Mutations in a nanobody designed against a tetratricopeptide repeat protein

The target is a tetratricopeptide repeat protein from Bacteroidota, or possibly one domain of it.

Target sequence: MNTPPTRLQQLLAFYDADPNDAFTIYALATEYRAQEPEKAWGYYEKLLAEHPDYVGTYYHAGKLLEQFDKKNEAEKVYRTGLVVARKAGQQHAASELMQALNACLGLDYEDD

Starting nanobody, numbered sequentially along the chain: QVQLQESGGGLVQPGGSLRLSCAASGTTLDYLYMGWYRQAPGKERELVASITILGRTNYAESVEGRFTISRDNVKNTLYLQMNSLKPEDTAMYYCRDRITDSWGQGTQVTVSS

Modelled complex:
Amino acid sequence: MNTPPTRLQQLLAFYDADPNDAFTIYALATEYRAQEPEKAWGYYEKLLAEHPDYVGTYYHAGKLLEQFDKKNEAEKVYRTGLVVARKAGQQHAASELMQALNACLGLDYEDD
Amino acid sequence: QVQLQESGGGLVQPGGSLRLSCAASGTTLDYLYMGWYRQAPGKERELVASITILGRTNYAESVEGRFTISRDNVKNTLYLQMNSLKPEDTAMYYCRDRITDSWGQGTQVTVSS
């Protein structure tokens, strides 16, 4: 029987082997995000503390904080993410973070 | 551009206290990842205390329980309260923001026996 491990099982094995790899931490957060948001938050918080330059964290961490009704914290995460994304030259990420920040603050007046 | 300026250093007896300040300009501290670092003569610069964008604090083992990092967003100032000072705490102290990688110029703390 050669049933391959699930994506989650593979990621947990990678994490056990190297718990400080930012991509693995991010991928685990992604796997847990829909069904186990508190676990996902644990991995996003680890990224914010240990890999603050990892641009991918900020949008999803901010959205998750809004889901937890923590808009003040989400705003800080989005604002920091804008600085990080712009410093890294990642214009698409910066645009997504600005839209998320504006929506979080109730300043999203986009139509259509 | 973030600009950081430390103050509050000085000469103090062992067991004494000092409060260091780091005034920030160019942005608000509210979404920065701030830290205090120190460098003793002949040694590498080391992290002393940090505060994440969401307010989680972290301390070097050598200072835990004696030092407290905090920030005042109204004054846009980062603080380091240093209690129970020891001669080993003698160093130049710097504030830094990890998001913009900005450093202050430092303030000297000397604990003389």

All structures and binding outcomes here are computed predictions, with no affinity measurements behind them.

1. Tyr33His + Ile53Ser. In CDR1, Tyr33 contacts target Ala49 and Pro52 and hydrogen-bonds to the Ala49 backbone; in CDR2, Ile53 rests on target Val77 and Thr80. With this pair, the binder is expected to bind far less tightly than the incumbent, initially the starting design. No reliable complex emerges. Both replacements are smaller and more polar, but their effects cannot be separated.

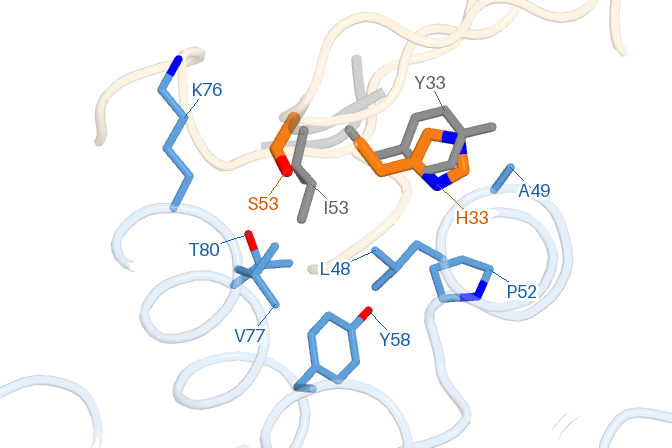
Tyr33His + Ile53Ser near target Ala49, Pro52, Val77 and Thr80, with old side chains gray, new ones orange and target residues blue. Only one of the repeated predictions is pictured each time, with dashes for its possible hydrogen bonds; the discussion ignores those that don't recur across predictions.

2. Leu54Gly + Arg98Lys. Leu54 in CDR2 lies against target Trp41, Glu73 and Val77, and Arg98 in CDR3 against target Pro52. Once these mutations are introduced, the predicted interaction weakens sharply, leaving the binder's placement uncertain. Lysine keeps the charge whereas glycine removes a whole side chain, making Leu54Gly the likelier cause.

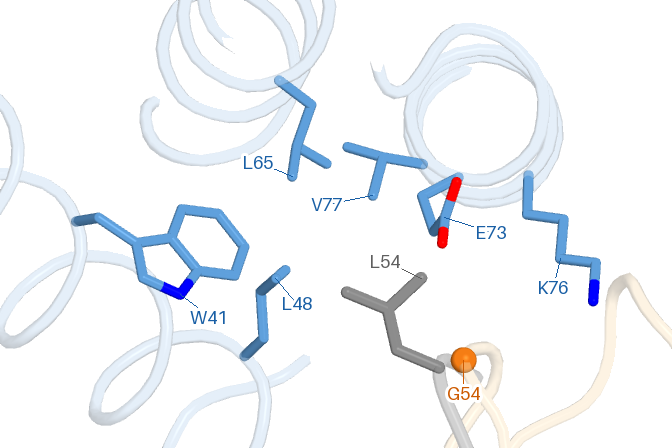
Leu54Gly, overlaid on the incumbent's pose, near target Trp41, Glu73 and Val77.

3. Ile53Leu + Arg98Ala. Ile53 meets target Val77 and Thr80, while Arg98 meets target Pro52. In short, much worse binding is likely. No dependable binding geometry is found. Altered branching at 53 or the shorter side chain at 98 could be responsible.

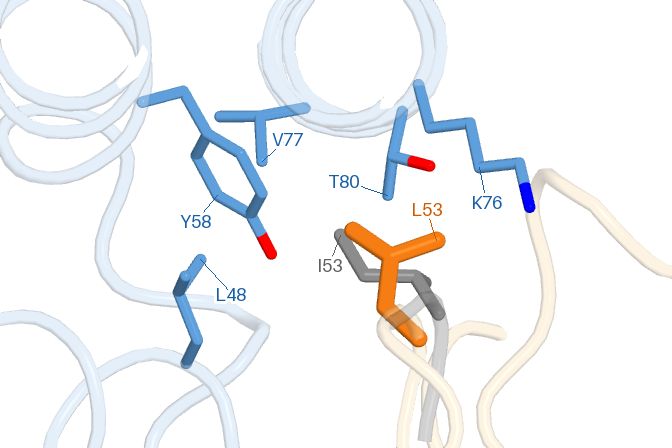
Ile53Leu beside target Val77 and Thr80.

4. Tyr31Glu + Ile53Tyr. Tyr31 in CDR1 covers target Arg79, Thr80 and Val83 and makes a backbone hydrogen bond to Thr80; Ile53 adjoins target Val77 and Thr80. The computed outcome relative to the incumbent is a large loss, with no settled arrangement. Glutamate gives up aromatic surface, and tyrosine may crowd position 53.

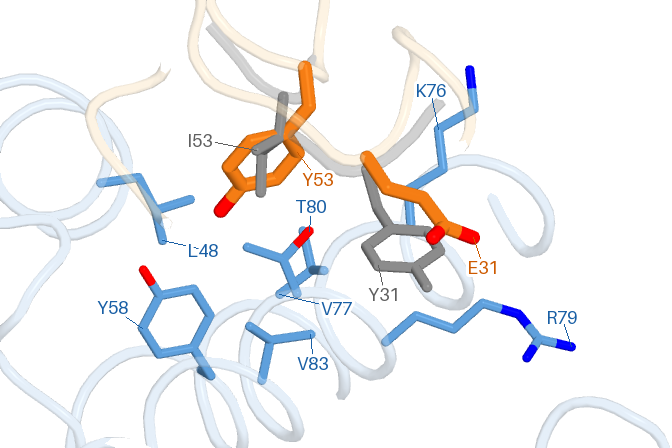
Tyr31Glu + Ile53Tyr near target Val77, Arg79, Thr80 and Val83.

5. Ile99Val. In CDR3, Ile99 sits on target Thr80, Val83 and Val84. Predicted binding after this mutation is reduced. Valine retains Thr80 and Val83 but misses Val84, while binder Tyr31 trades side-chain contact with Thr80 and Val83 for a hydrogen bond to target Arg79. In this setting, the shorter side chain seems to loosen nonpolar packing.

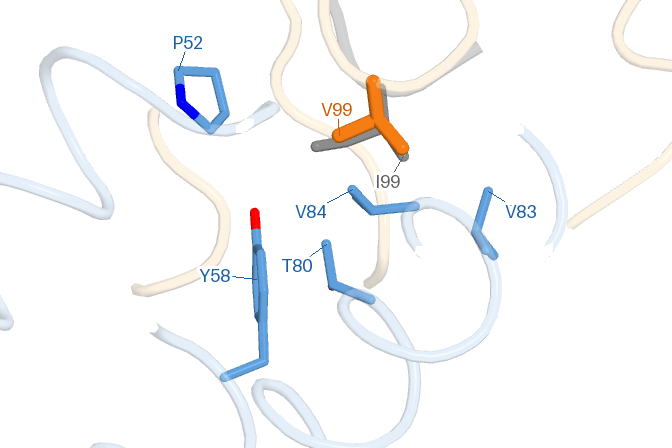
Ile99Val beside target Thr80, Val83 and Val84.

6. Tyr31Leu + Asp101Arg. Tyr31 spans target Arg79, Thr80 and Val83, and Asp101 in CDR3 only grazes target Lys87. Modelled binding after this pair is far weaker, and the complex is poorly defined. Losing the ring or placing a positive charge near Lys87 could each contribute.

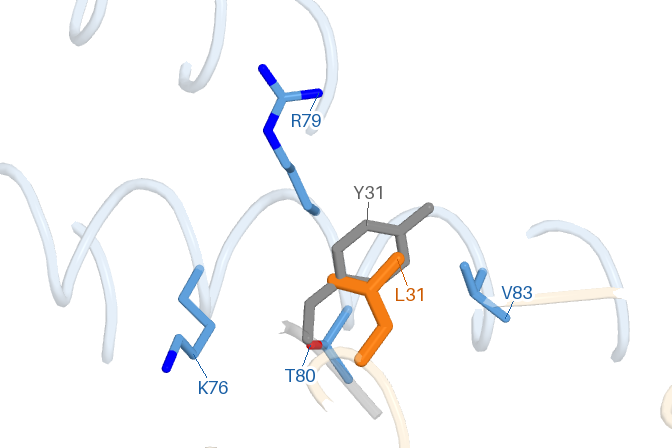
Tyr31Leu near target Arg79, Thr80 and Val83.

7. Leu54Gly. Leu54 contacts target Trp41, Glu73 and Val77. With this mutation alone, the binder is expected to bind far less tightly, and it finds no convincing position. This suffices to explain variant 2, leaving the effect of Arg98Lys unknown. Glycine probably uncovers a hydrophobic patch and makes the loop more flexible.

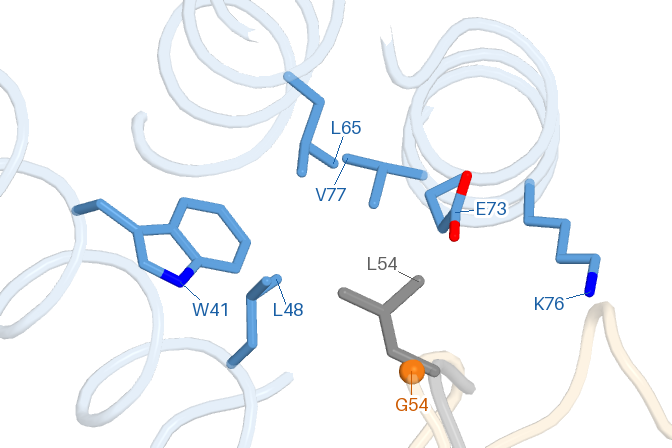
Leu54Gly beside target Trp41, Glu73 and Val77.

8. Asp30Phe + Ile99Val. Asp30 in CDR1 forms a salt bridge with target Lys76, and Ile99 touches target Thr80, Val83 and Val84. Once both mutations are made, the computed interaction weakens greatly, with no trustworthy pose. Ile99Val alone is milder, suggesting an added cost from phenylalanine, which cannot form the salt bridge.

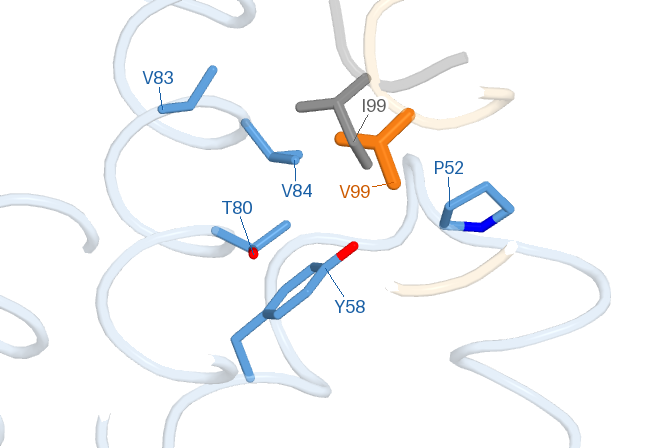
Ile99Val near target Thr80, Val83 and Val84.

9. Ile53Pro. Ile53 lies on target Val77 and Thr80. Here, better binding is likely, and the variant becomes the incumbent. Proline keeps only Thr80, and binder Ile99 leaves that residue. Binder Tyr33 shifts its contact and hydrogen bond from target Ala49 to Leu48, again bonding to the backbone, and gains a hydrogen bond to target Tyr58. The compact, rigid proline may shape CDR2 so that Tyr33 seats better.

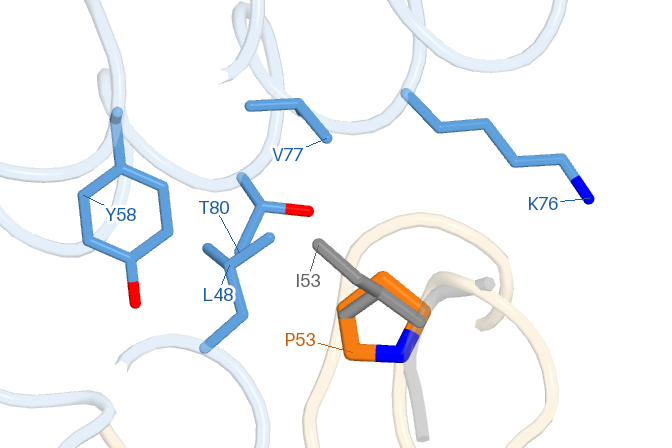
Ile53Pro near target Leu48, Tyr58, Val77 and Thr80.

10. Ile99Asp. Ile99 now contacts target Pro52, Val84 and Lys87. Against the new incumbent, the predicted outcome is a large loss, and no clear binding mode remains. Although aspartate could pair with Lys87, burying a charge against proline and valine is probably too costly.

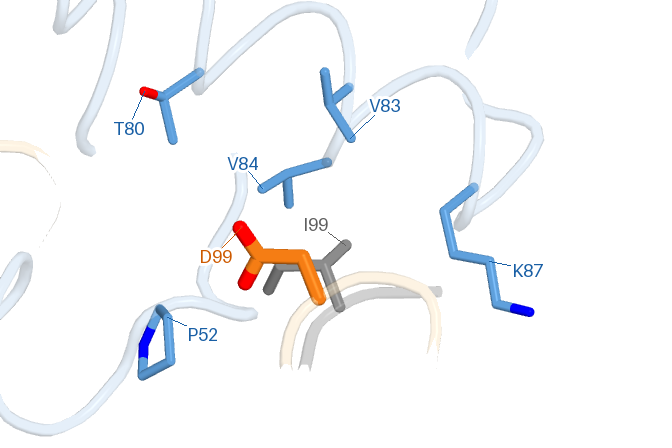
Ile99Asp, overlaid on the incumbent's pose, near target Pro52, Val84 and Lys87.

11. Asp30Glu + Thr52Ile. Asp30 pairs with target Lys76, while Thr52 in CDR2 now only brushes target Ala49. Computed binding after these mutations is improved, and both are carried forward. Glu30 preserves the salt bridge, Ile52 settles against Ala49, and binder Ile99 picks up target Val83. Longer reach at 30 or added nonpolar contact at 52 may help; neither is tested alone.

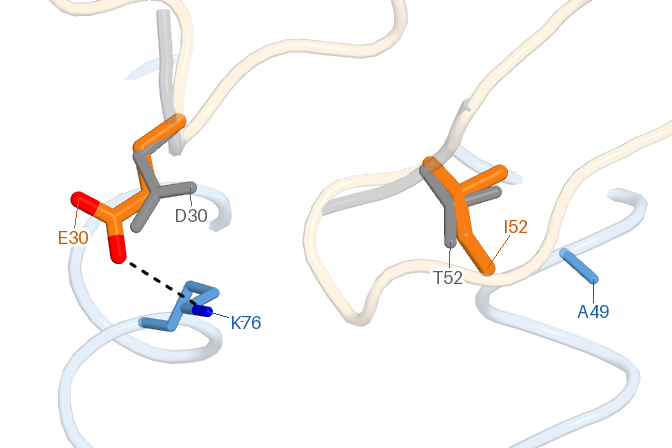
Asp30Glu + Thr52Ile beside target Lys76 and Ala49.

12. Tyr31Thr. Tyr31 now lies along target Lys76 and Arg79, keeping its backbone hydrogen bond to Thr80. Predicted binding after this mutation is much weaker, with no well-defined complex. Threonine could still make the backbone bond, so the missing ring is the likely cause, consistent with variants 4 and 6.

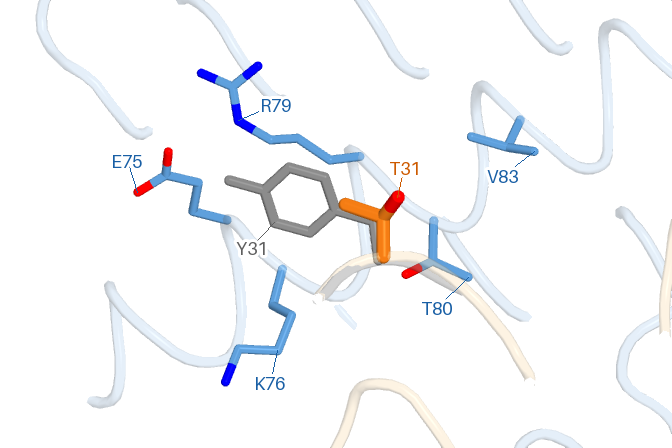
Tyr31Thr, overlaid on the incumbent's pose, near target Lys76, Arg79 and Thr80.

13. Tyr33Glu + Ile99Leu. Tyr33 contacts target Leu48, Pro52 and Thr80 and hydrogen-bonds to Tyr58 and the Leu48 backbone; Ile99 meets target Val83, Val84 and Lys87. With this pair, the binder is expected to bind far less tightly. Glu33 keeps only a marginal contact with target Pro52, whereas Leu99 touches Pro52, Val83 and Val84 and makes a backbone hydrogen bond to Lys87. The contacts point to Tyr33Glu, though it is not isolated.

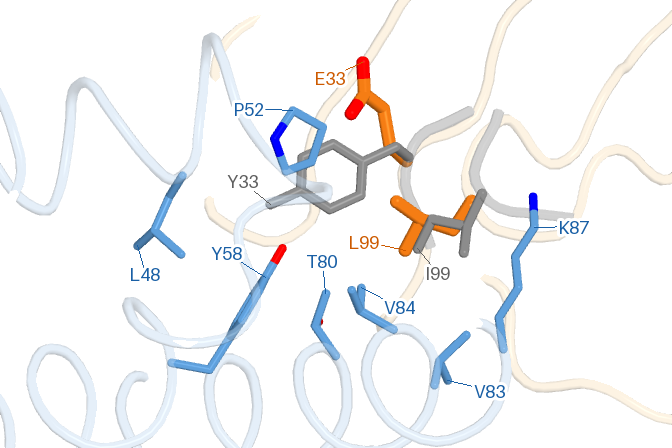
Tyr33Glu + Ile99Leu near target Leu48, Pro52, Tyr58, Val84 and Lys87.

14. Ile52Val + Thr100Gln. Ile52 rests on target Ala49, and Thr100 in CDR3 scarcely reaches target Lys87. Once these mutations are introduced, the predicted interaction strengthens, and the variant becomes the incumbent. Val52 largely withdraws from Ala49, while Gln100 takes over target Val83 from binder Ile99. Glutamine's reach may help, but the credit cannot be divided.

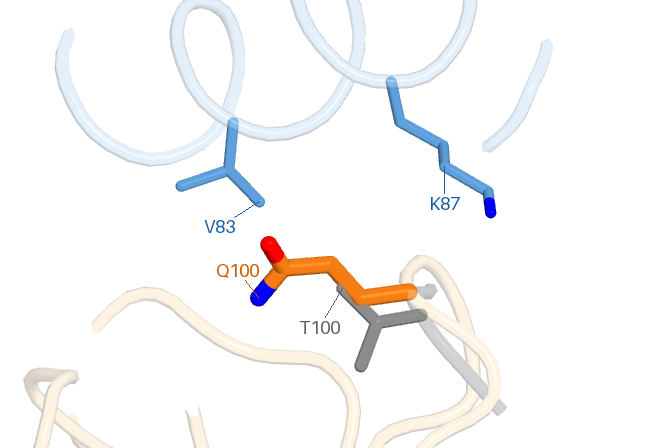
Thr100Gln beside target Val83 and Lys87.

15. Ile99Val. Ile99 now touches target Pro52, Val84 and Lys87. This time, binding is likely about unchanged, and the incumbent stays. Valine keeps Val84 and Lys87 but loses Pro52. The contrast with variant 5 suggests that length matters less in the rearranged interface, perhaps because binder Gln100 covers target Val83.

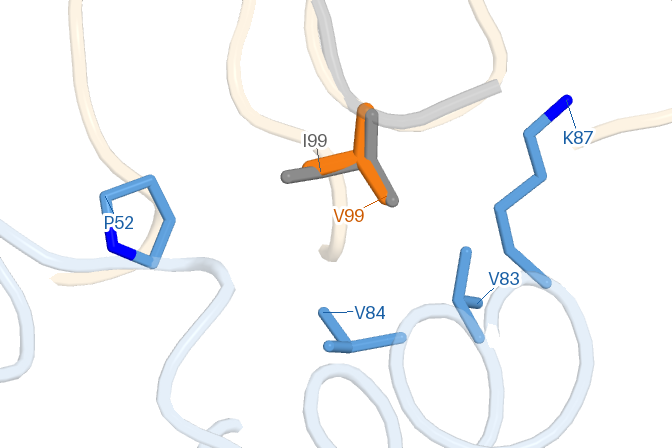
Ile99Val near target Pro52, Val84 and Lys87.

16. Thr28Ser. Thr28 in CDR1 has no persistent target contact. The computed outcome is essentially a wash, so threonine is retained. Serine also stays clear of the target, which probably explains the tolerance.

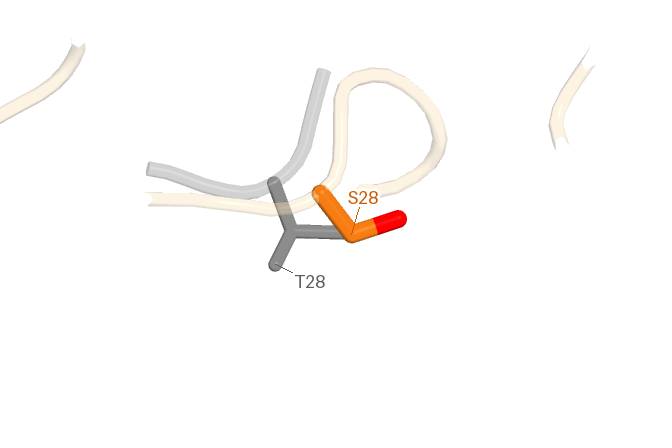
Thr28Ser, with no target residue close enough to draw.

17. Val52Trp + Leu54Lys. Val52 skims target Ala49, and Leu54 contacts target Trp41, Glu73, Lys76 and Val77. Predicted binding after this pair is greatly reduced, with no credible placement. Tryptophan may not fit, and lysine brings positive charge to a partly hydrophobic patch beside Lys76.

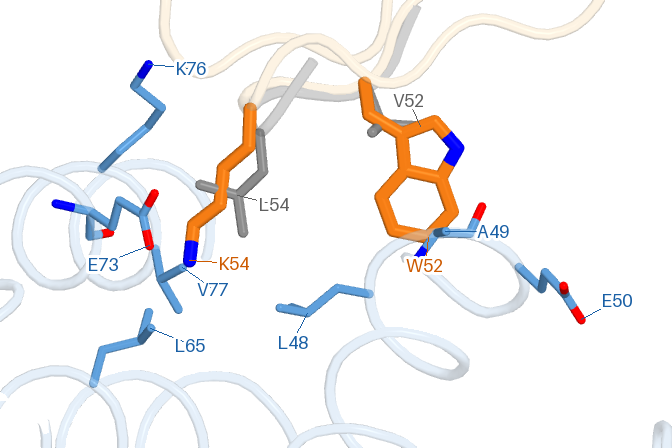
Val52Trp + Leu54Lys, overlaid on the incumbent's pose, near target Trp41, Ala49, Lys76 and Val77.

The best design is variant 14, which differs from the start by Asp30Glu + Thr52Val + Ile53Pro + Thr100Gln. Its interface is modelled with confidence, and it is predicted to bind far better than the starting nanobody.

Final sequence: QVQLQESGGGLVQPGGSLRLSCAASGTTLEYLYMGWYRQAPGKERELVASIVPLGRTNYAESVEGRFTISRDNVKNTLYLQMNSLKPEDTAMYYCRDRIQDSWGQGTQVTVSS

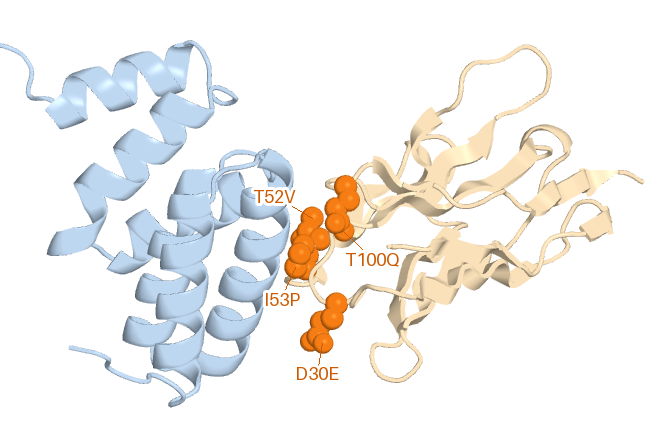
The final complex, with the target pale blue, the binder pale orange and side chains that differ from the start as orange spheres.

The predictions favor a binder that covers the target's helical surface with aromatic and aliphatic side chains. In CDR1, they favor Tyr31 along target Lys76 and Arg79, Tyr33 hydrogen-bonded to target Leu48 and Tyr58, and an acidic residue at 30 opposite target Lys76. In CDR2, they favor proline at 53 against target Thr80 and leucine at 54 over target Trp41 and Val77. In CDR3, position 99 suits isoleucine, or valine in the final setting, against target Val84 and Lys87.

Binder Val52 and Gln100 are supported only as a pair. Binder Leu32 contacts target Val83, and binder Arg56 forms salt bridges with target Glu45 and Glu50, but neither is varied. The clearest changes to avoid are threonine at 31, glycine at 54 and aspartate at 99. Paired mutations also argue, less firmly, against replacing Tyr33, losing the acid at 30, adding bulky aromatics at 52 or 53, and placing lysine at 54.